Scientist: The target is the ribonuclease P protein component from an Actinomycetes bacterium: MLDRANRLVRGDDFRKIMRAGKKQSTSHLVGYRLIEEDHPKKFGFVVSKASGGAVKRNLLKRRLRSLVRKQLESFPTGSQVVLRTLPGSADLDFQQLSADFEKVCGLK

The starting binder is a 120-residue nanobody: DVQLVESGGGLVQAGGSLGLSCAASGTIGEIVEQGWYRQAPGKQREMVATSNSDGTINYADSAKGRFTISRDNAKNTVYLQMNSLKPEDTAVYYCNYFISYNPYWVKAYWGQGTQVTVSS

This is the structural model for those sequences.
Amino acid sequence: MLDRANRLVRGDDFRKIMRAGKKQSTSHLVGYRLIEEDHPKKFGFVVSKASGGAVKRNLLKRRLRSLVRKQLESFPTGSQVVLRTLPGSADLDFQQLSADFEKVCGLK
Amino acid sequence: DVQLVESGGGLVQAGGSLGLSCAASGTIGEIVEQGWYRQAPGKQREMVATSNSDGTINYADSAKGRFTISRDNAKNTVYLQMNSLKPEDTAVYYCNYFISYNPYWVKAYWGQGTQVTVSS
């Protein structure tokens, strides 16, 4: 359960973070990382049709939200993060997805 | 740390011009992007213009053709020339720098804002 207060909603915010944030990729995920010190931590998800069918994309989004929730305290204060999925990401097992997630989010 | 100092705001009649500037001082890391945002009463803050270190410049549709962003890298200063001003441009204008000090994060810095008021 990722709280609404921790979700990016404005298209302008997605564009800002993807334009100016630190970009890091794996073969299946891209992360964009920005600090806005006076804001709550916020996370956005871009799950493309290339990642799979609607059922797979919905499951993938839920898995990513769960990973964010589990590690919310590990993110720096003010974190603004966009996660974009690449082809094949919906077919990863949990361990692989978790490892890719940690890498693109700058977590150990 | 970084301090941003804005100047150039004020009152101007419709059709007029204003130039804004914003200088950064302190320990300046790698500047990734500089920009201007604005917030009118009752509205959310919106992008006006950005200048990325890769040379990319973006303008909001409302600013295109009338506003020009420029930078002076030697002075760590970003400018916004605003021409053909309209009452709809009335807002508090904020300068913004995105600066990186490590390979993991970019940090946003904001000025305190300068009022621009355009009378009809």

Where do they meet?

Colleague: All structures and binding outcomes here come from computation, not measurement. Numbering runs sequentially along each chain, with no antibody scheme. The binder's CDR3 loop makes backbone hydrogen bonds to the target strand spanning Arg33 to Ile35. Nearby, a target helix presents Lys16, Arg19 and Ala20, with Arg19 held by binder Glu33 and Tyr37. The binder's framework also reaches target Arg10 and Glu36.

Scientist: The starting design is our template until something beats it. The first round is N58K in CDR2, where Asn58 grazes target Arg19. Is the effect on affinity positive, negative, or null?

Colleague: Negative, in the prediction. Lys58 also only grazes Arg19, and binder Arg45 loses its backbone hydrogen bond to target Arg10. A positive charge beside an arginine may be unwelcome.

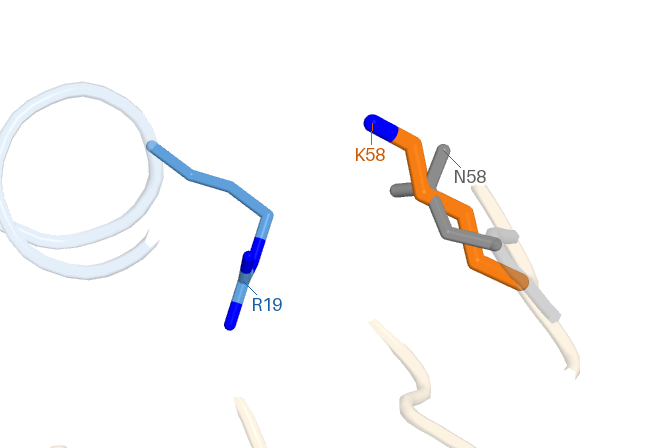
N58K beside target Arg19, with the old side chain gray, the new one orange and the target blue. These views use one predicted model apiece and draw its polar contacts as dashes; the text follows the consensus of the predictions, so the two can differ.

Scientist: Next is V106I in CDR3. Val106 rests against target Gly21, Lys22 and Leu34, and pairs its backbone with Ile35. Verdict?

Colleague: Strongly detrimental to predicted binding. No reliable complex emerges, so there are no new contacts to read. Isoleucine adds just one carbon, which suggests there is little spare room.

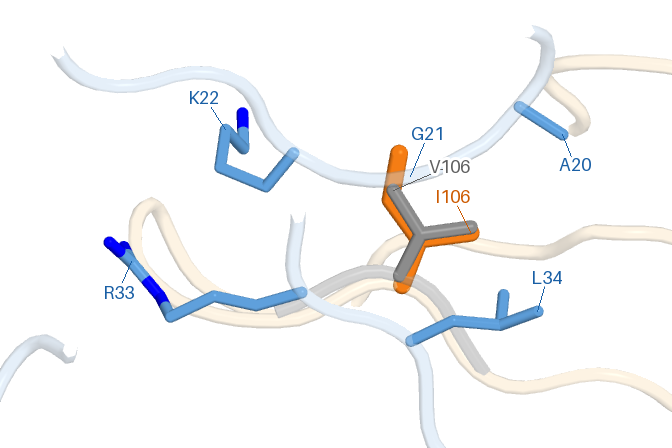
V106I with target Ala20, Gly21, Lys22, Arg33 and Leu34.

Scientist: Its neighbour Trp105 lies against target Arg33, Leu34, Ile35, Pro76, Ser79 and Val81. Does the W105T variant lose affinity?

Colleague: Yes, predicted affinity falls sharply, and the binder cannot be placed with confidence. Threonine is probably much too small to cover the largely nonpolar patch under the indole ring.

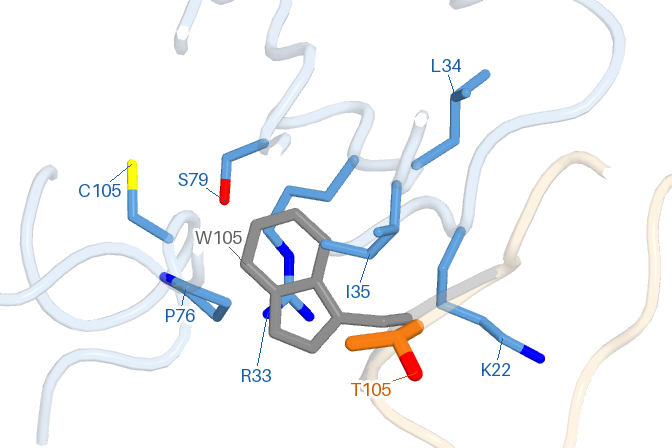
W105T with target Lys22, Arg33, Leu34, Ile35, Pro76, Ser79 and Cys105.

Scientist: Now N52D, F98L and W105I together. Asn52 in CDR2 brushes target Arg19, Phe98 in CDR3 contacts target Lys16, Ala20 and Leu34, and Trp105 covers that patch. Is this a worse binder than the template?

Colleague: Yes, it is predicted to bind far worse, with no dependable arrangement. Losing tryptophan is a plausible cause given the previous round, but the three substitutions can't be separated.

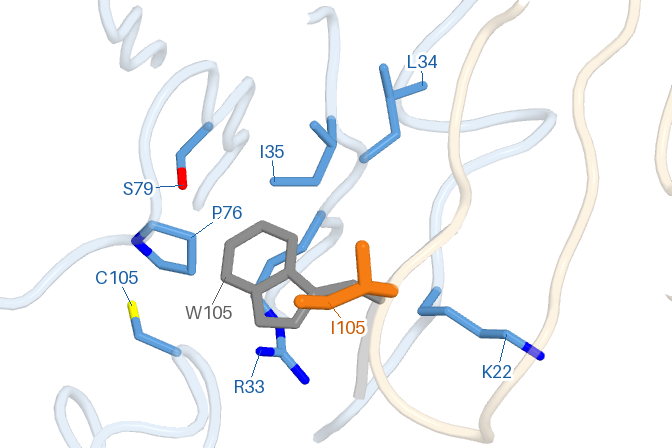
W105I with target Lys22, Arg33, Leu34, Ile35, Pro76, Ser79 and Cys105.

Scientist: W105L alone puts leucine on the same patch, around target Ile35 and Pro76. Is complex formation favoured or disfavoured?

Colleague: Heavily disfavoured in the model, and the placement is again uncertain. Hydrophobicity alone seems insufficient, since leucine lacks the indole's broad, flat face.

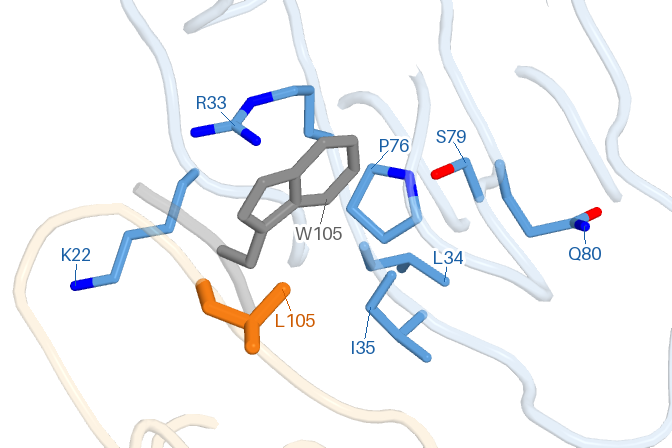
W105L with target Lys22, Arg33, Leu34, Ile35, Pro76, Ser79 and Gln80.

Scientist: Take N102D, Y104Q and V106M, all in CDR3. Asn102 skims target Lys22, Tyr104 has a backbone hydrogen bond to target Arg33, and Val106 sits against target Gly21, Lys22 and Leu34. Is binding lost?

Colleague: Yes, predicted binding declines steeply, leaving no trustworthy contacts. Methionine may fit valine's space poorly, though either of the other substitutions could contribute.

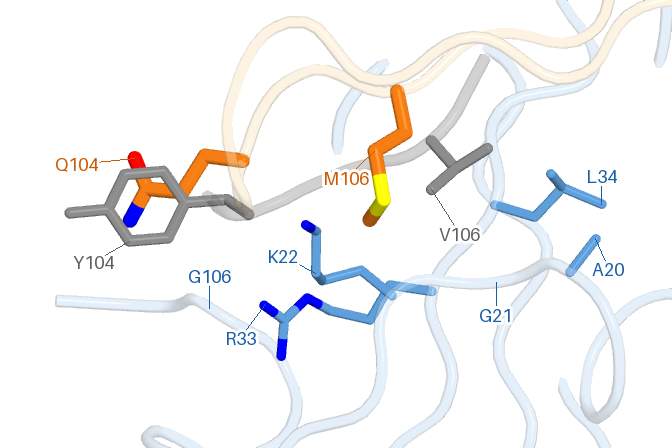
V106M and Y104Q laid onto the template's pose, with target Ala20, Gly21, Lys22, Arg33, Leu34 and Gly106.

Scientist: S100A removes a hydroxyl from CDR3, where Ser100 only just reaches target Lys22. Is the effect positive, negative, or null?

Colleague: Strongly negative for computed affinity, with no well-defined complex. So faint a contact doesn't explain that. An effect on loop shape is possible.

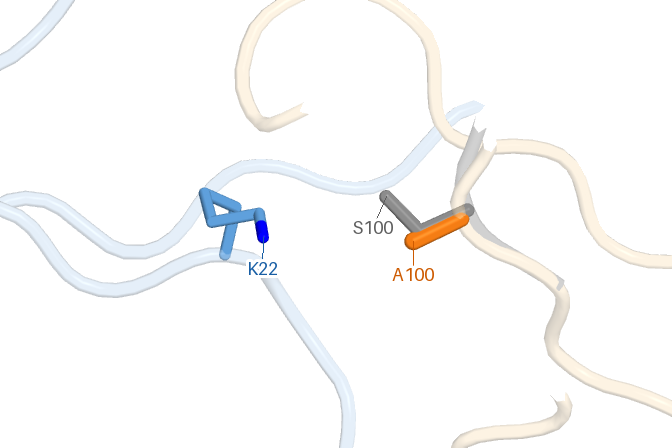
S100A laid onto the template's pose, with target Lys22.

Scientist: Then come W105D, K107R and A108W in CDR3. Trp105 covers its patch, Lys107 lies on target Ile35 and forms a salt bridge with Glu37, and Ala108 touches target Glu36 while pairing its backbone with Ile35. Verdict?

Colleague: Highly detrimental, as modelled, and no convincing pose appears. Burying aspartate on a nonpolar surface is probably costly, and a bulky residue at binder position 108 might disturb the strand pairing. Neither is tested alone.

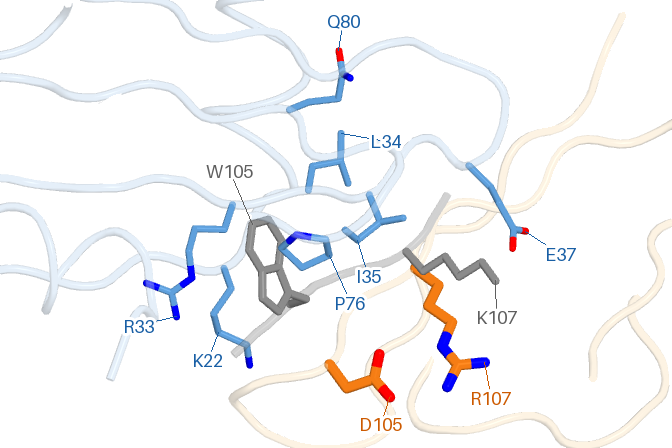
W105D and K107R laid onto the template's pose, with target Lys22, Arg33, Leu34, Ile35, Glu37, Pro76 and Gln80.

Scientist: Still on the starting design, Y104R replaces the tyrosine that has the backbone hydrogen bond to target Arg33. Does this variant lose affinity?

Colleague: No, it gains predicted affinity and becomes the template. Arg104 keeps that bond, leans on target Gly106, and hydrogen-bonds to the backbone of target Gly106 and Lys108. Its long, positive side chain seems suited to the oxygens at the target's C-terminal end. The gain comes even though binder Arg45 loses its bond to target Arg10.

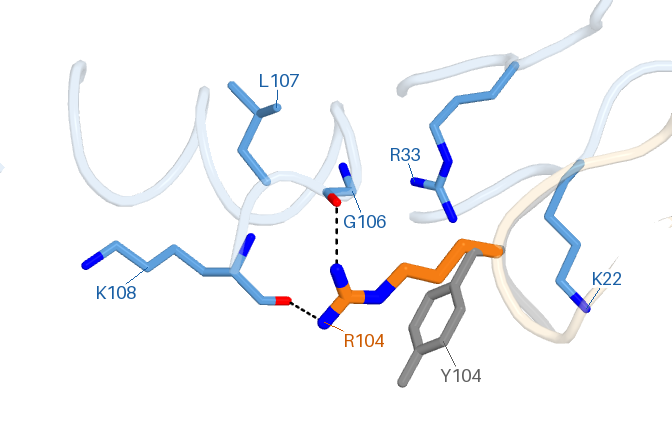
Y104R with target Lys22, Arg33, Gly106, Leu107 and Lys108.

Scientist: N58Y returns to the CDR2 asparagine at the edge of target Arg19. Is this a worse binder than the new template?

Colleague: No, it is expected to bind about the same, so the template stays. Tyr58 does settle against Arg19, as aromatic rings often do with arginine, but that contact apparently adds little by itself.

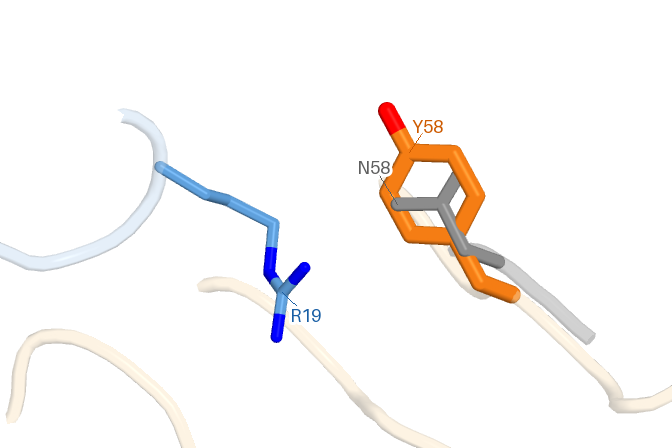
N58Y with target Arg19.

Scientist: In this template, Trp105 touches target Phe75 as well as its earlier partners. Is complex formation favoured or disfavoured by W105F?

Colleague: Strongly disfavoured, according to the prediction, which offers no reliable pose. Even another aromatic falls short, so the patch probably needs the full size and shape of tryptophan's double ring.

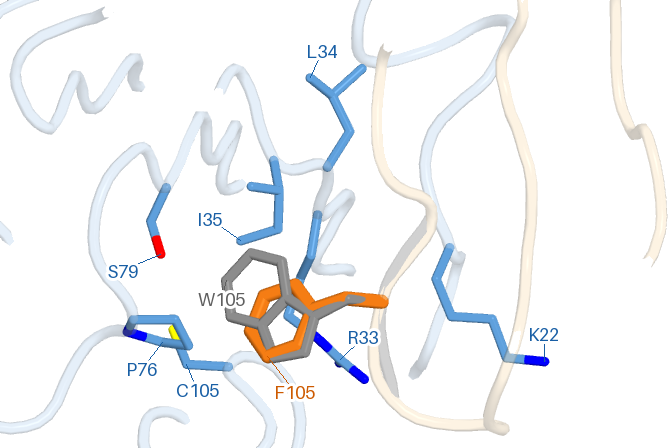
W105F with target Lys22, Arg33, Leu34, Ile35, Pro76, Ser79 and Cys105.

Scientist: This round combines G29F in CDR1 with N58Y and S100P. Neither Gly29 nor Ser100 has a consistent target contact in the template, and Asn58 brushes target Arg19. Is binding lost?

Colleague: No, predicted binding improves, and all three enter the template. Tyr58 lies against Arg19, and binder Arg45 regains its bond to target Arg10. Phe29 and Pro100 make no lasting target contact. Since N58Y alone is neutral, at least one of them probably matters. Proline might stiffen CDR3 in a useful shape, which alanine would not, but its contribution isn't isolated.

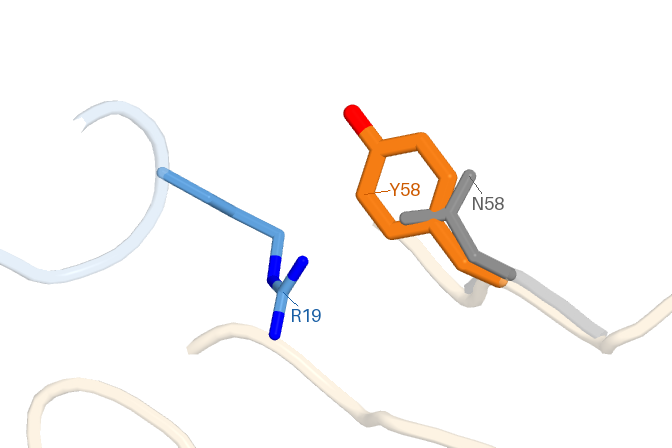
N58Y with target Arg19.

Scientist: V106F puts a ring where valine meets target Gly21, Lys22 and Leu34. Positive, negative, or null?

Colleague: Negative for modelled affinity, so valine stays. Phe106 keeps the backbone bond to target Ile35 and still touches Gly21 and Lys22, but loses Leu34. The ring presumably can't tuck in where valine does.

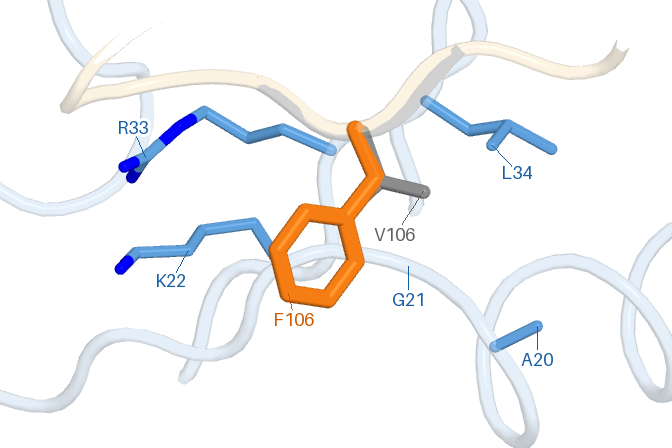
V106F with target Ala20, Gly21, Lys22, Arg33 and Leu34.

Scientist: Pro103 in CDR3 makes only glancing contact with target Lys22. Verdict on P103Y?

Colleague: Detrimental, by the prediction. Tyr103 touches Lys22 just as lightly, so the contacts offer no explanation. Proline may help the loop turn.

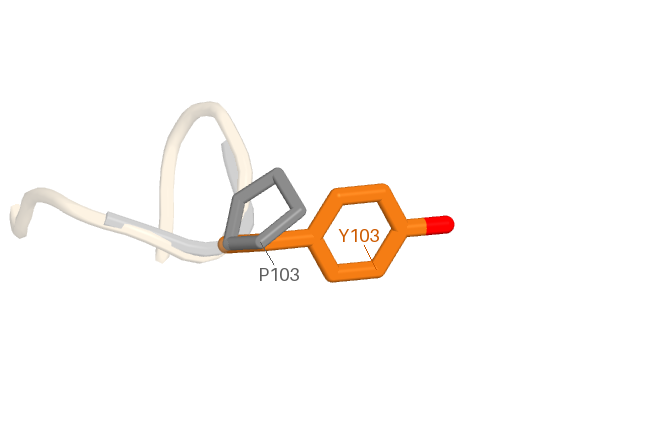
P103Y, with no target residue close enough to be drawn.

Scientist: Now P103L, V106F and K107R together. Pro103 skims target Lys22, Val106 nestles by target Gly21, Lys22 and Leu34, and Lys107 crosses target Ile35 to pair with Glu37. Does this variant lose affinity?

Colleague: Yes, a large loss is predicted, with no credible pose. That is a bigger drop than for V106F alone, suggesting further harm from replacing the proline, reshaping the salt bridge, or both.

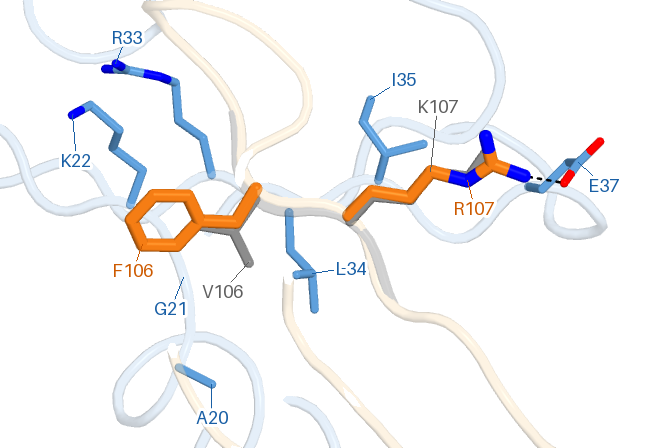
V106F and K107R with target Ala20, Gly21, Lys22, Arg33, Leu34, Ile35 and Glu37.

Scientist: F98I changes the CDR3 residue that spans target Lys16 and Ala20 on the helix and Leu34 on the strand. Is the binder worse afterwards?

Colleague: No, it is computed to bind better and becomes the template. Ile98 keeps all three contacts. Target Lys16 now also rests against binder Tyr37 and hydrogen-bonds with binder Asn96, while binder Val106 loses touch with target Lys22. The smaller side chain may give Lys16 room to reach those partners.

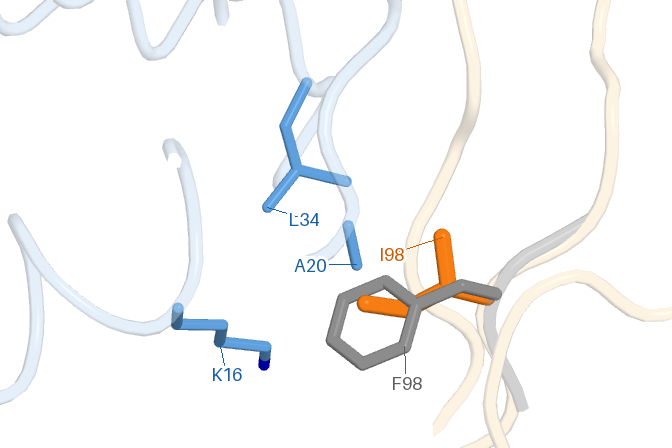
F98I with target Lys16, Ala20 and Leu34.

Scientist: R104L replaces the arginine that bonds to target Arg33 and to the backbone of target Gly106 and Lys108. Is complex formation favoured or disfavoured?

Colleague: Neither; predicted binding is about the same, and arginine stays. Leu104 keeps the backbone bond to Arg33 and the packing against Gly106, but loses the other two hydrogen bonds. So arginine's earlier gain may owe more to that packing, or to removing tyrosine, than to charge or hydrogen bonding.

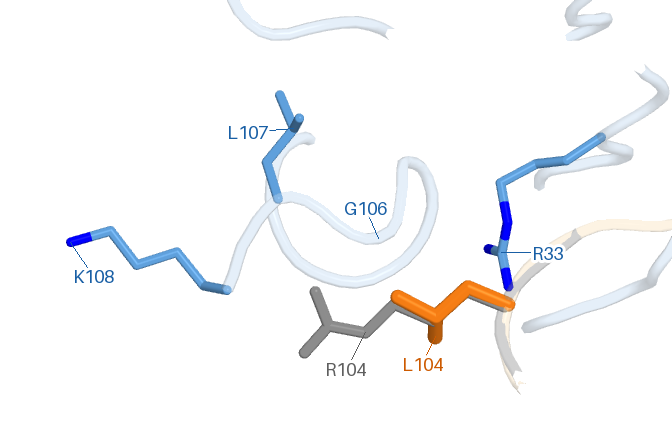
R104L with target Arg33, Gly106, Leu107 and Lys108.

Scientist: Which design is best overall?

Colleague: The one carrying G29F, N58Y, F98I, S100P and Y104R. It is predicted to bind far better than the start, with a confidently modelled interface: DVQLVESGGGLVQAGGSLGLSCAASGTIFEIVEQGWYRQAPGKQREMVATSNSDGTIYYADSAKGRFTISRDNAKNTVYLQMNSLKPEDTAVYYCNYIIPYNPRWVKAYWGQGTQVTVSS

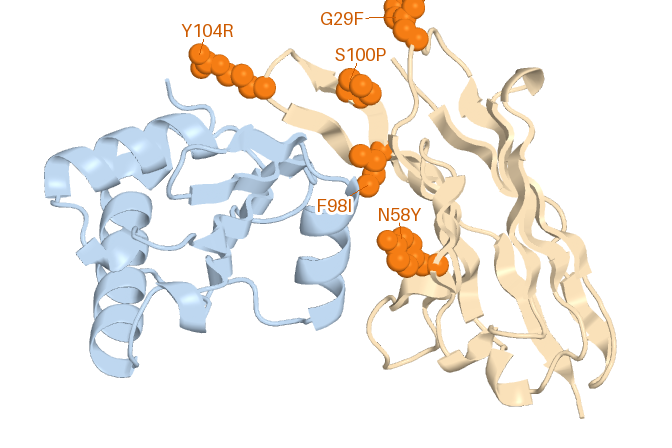
The whole final complex, with the target pale blue, the binder pale orange and the side chains that differ from the start as orange spheres.

Scientist: So what does this target want from a binder?

Colleague: The predictions favour a CDR3 whose backbone pairs with target Ile35 through binder Val106 and Ala108, with tryptophan at 105 covering the adjoining patch and compact valine at 106. Isoleucine suits binder position 98 better than phenylalanine, and either arginine or leucine serves at 104. Phe29, Tyr58 and Pro100 are supported only as a group.

Around that core, the modelled binder keeps salt bridges from Glu33 to target Arg19 and from Lys107 to target Glu37. Its framework residues Tyr37, Gln44 and Trp110 hydrogen-bond to target Arg19, Arg10 and Glu36 respectively. None of these five binder residues is varied alone, so their individual worth is unknown.

The predictions argue against replacing the binder's Trp105, enlarging Val106, or introducing lysine at 58, alanine at 100 or tyrosine at 103. Those last three show that even positions with hardly any target contact deserve care.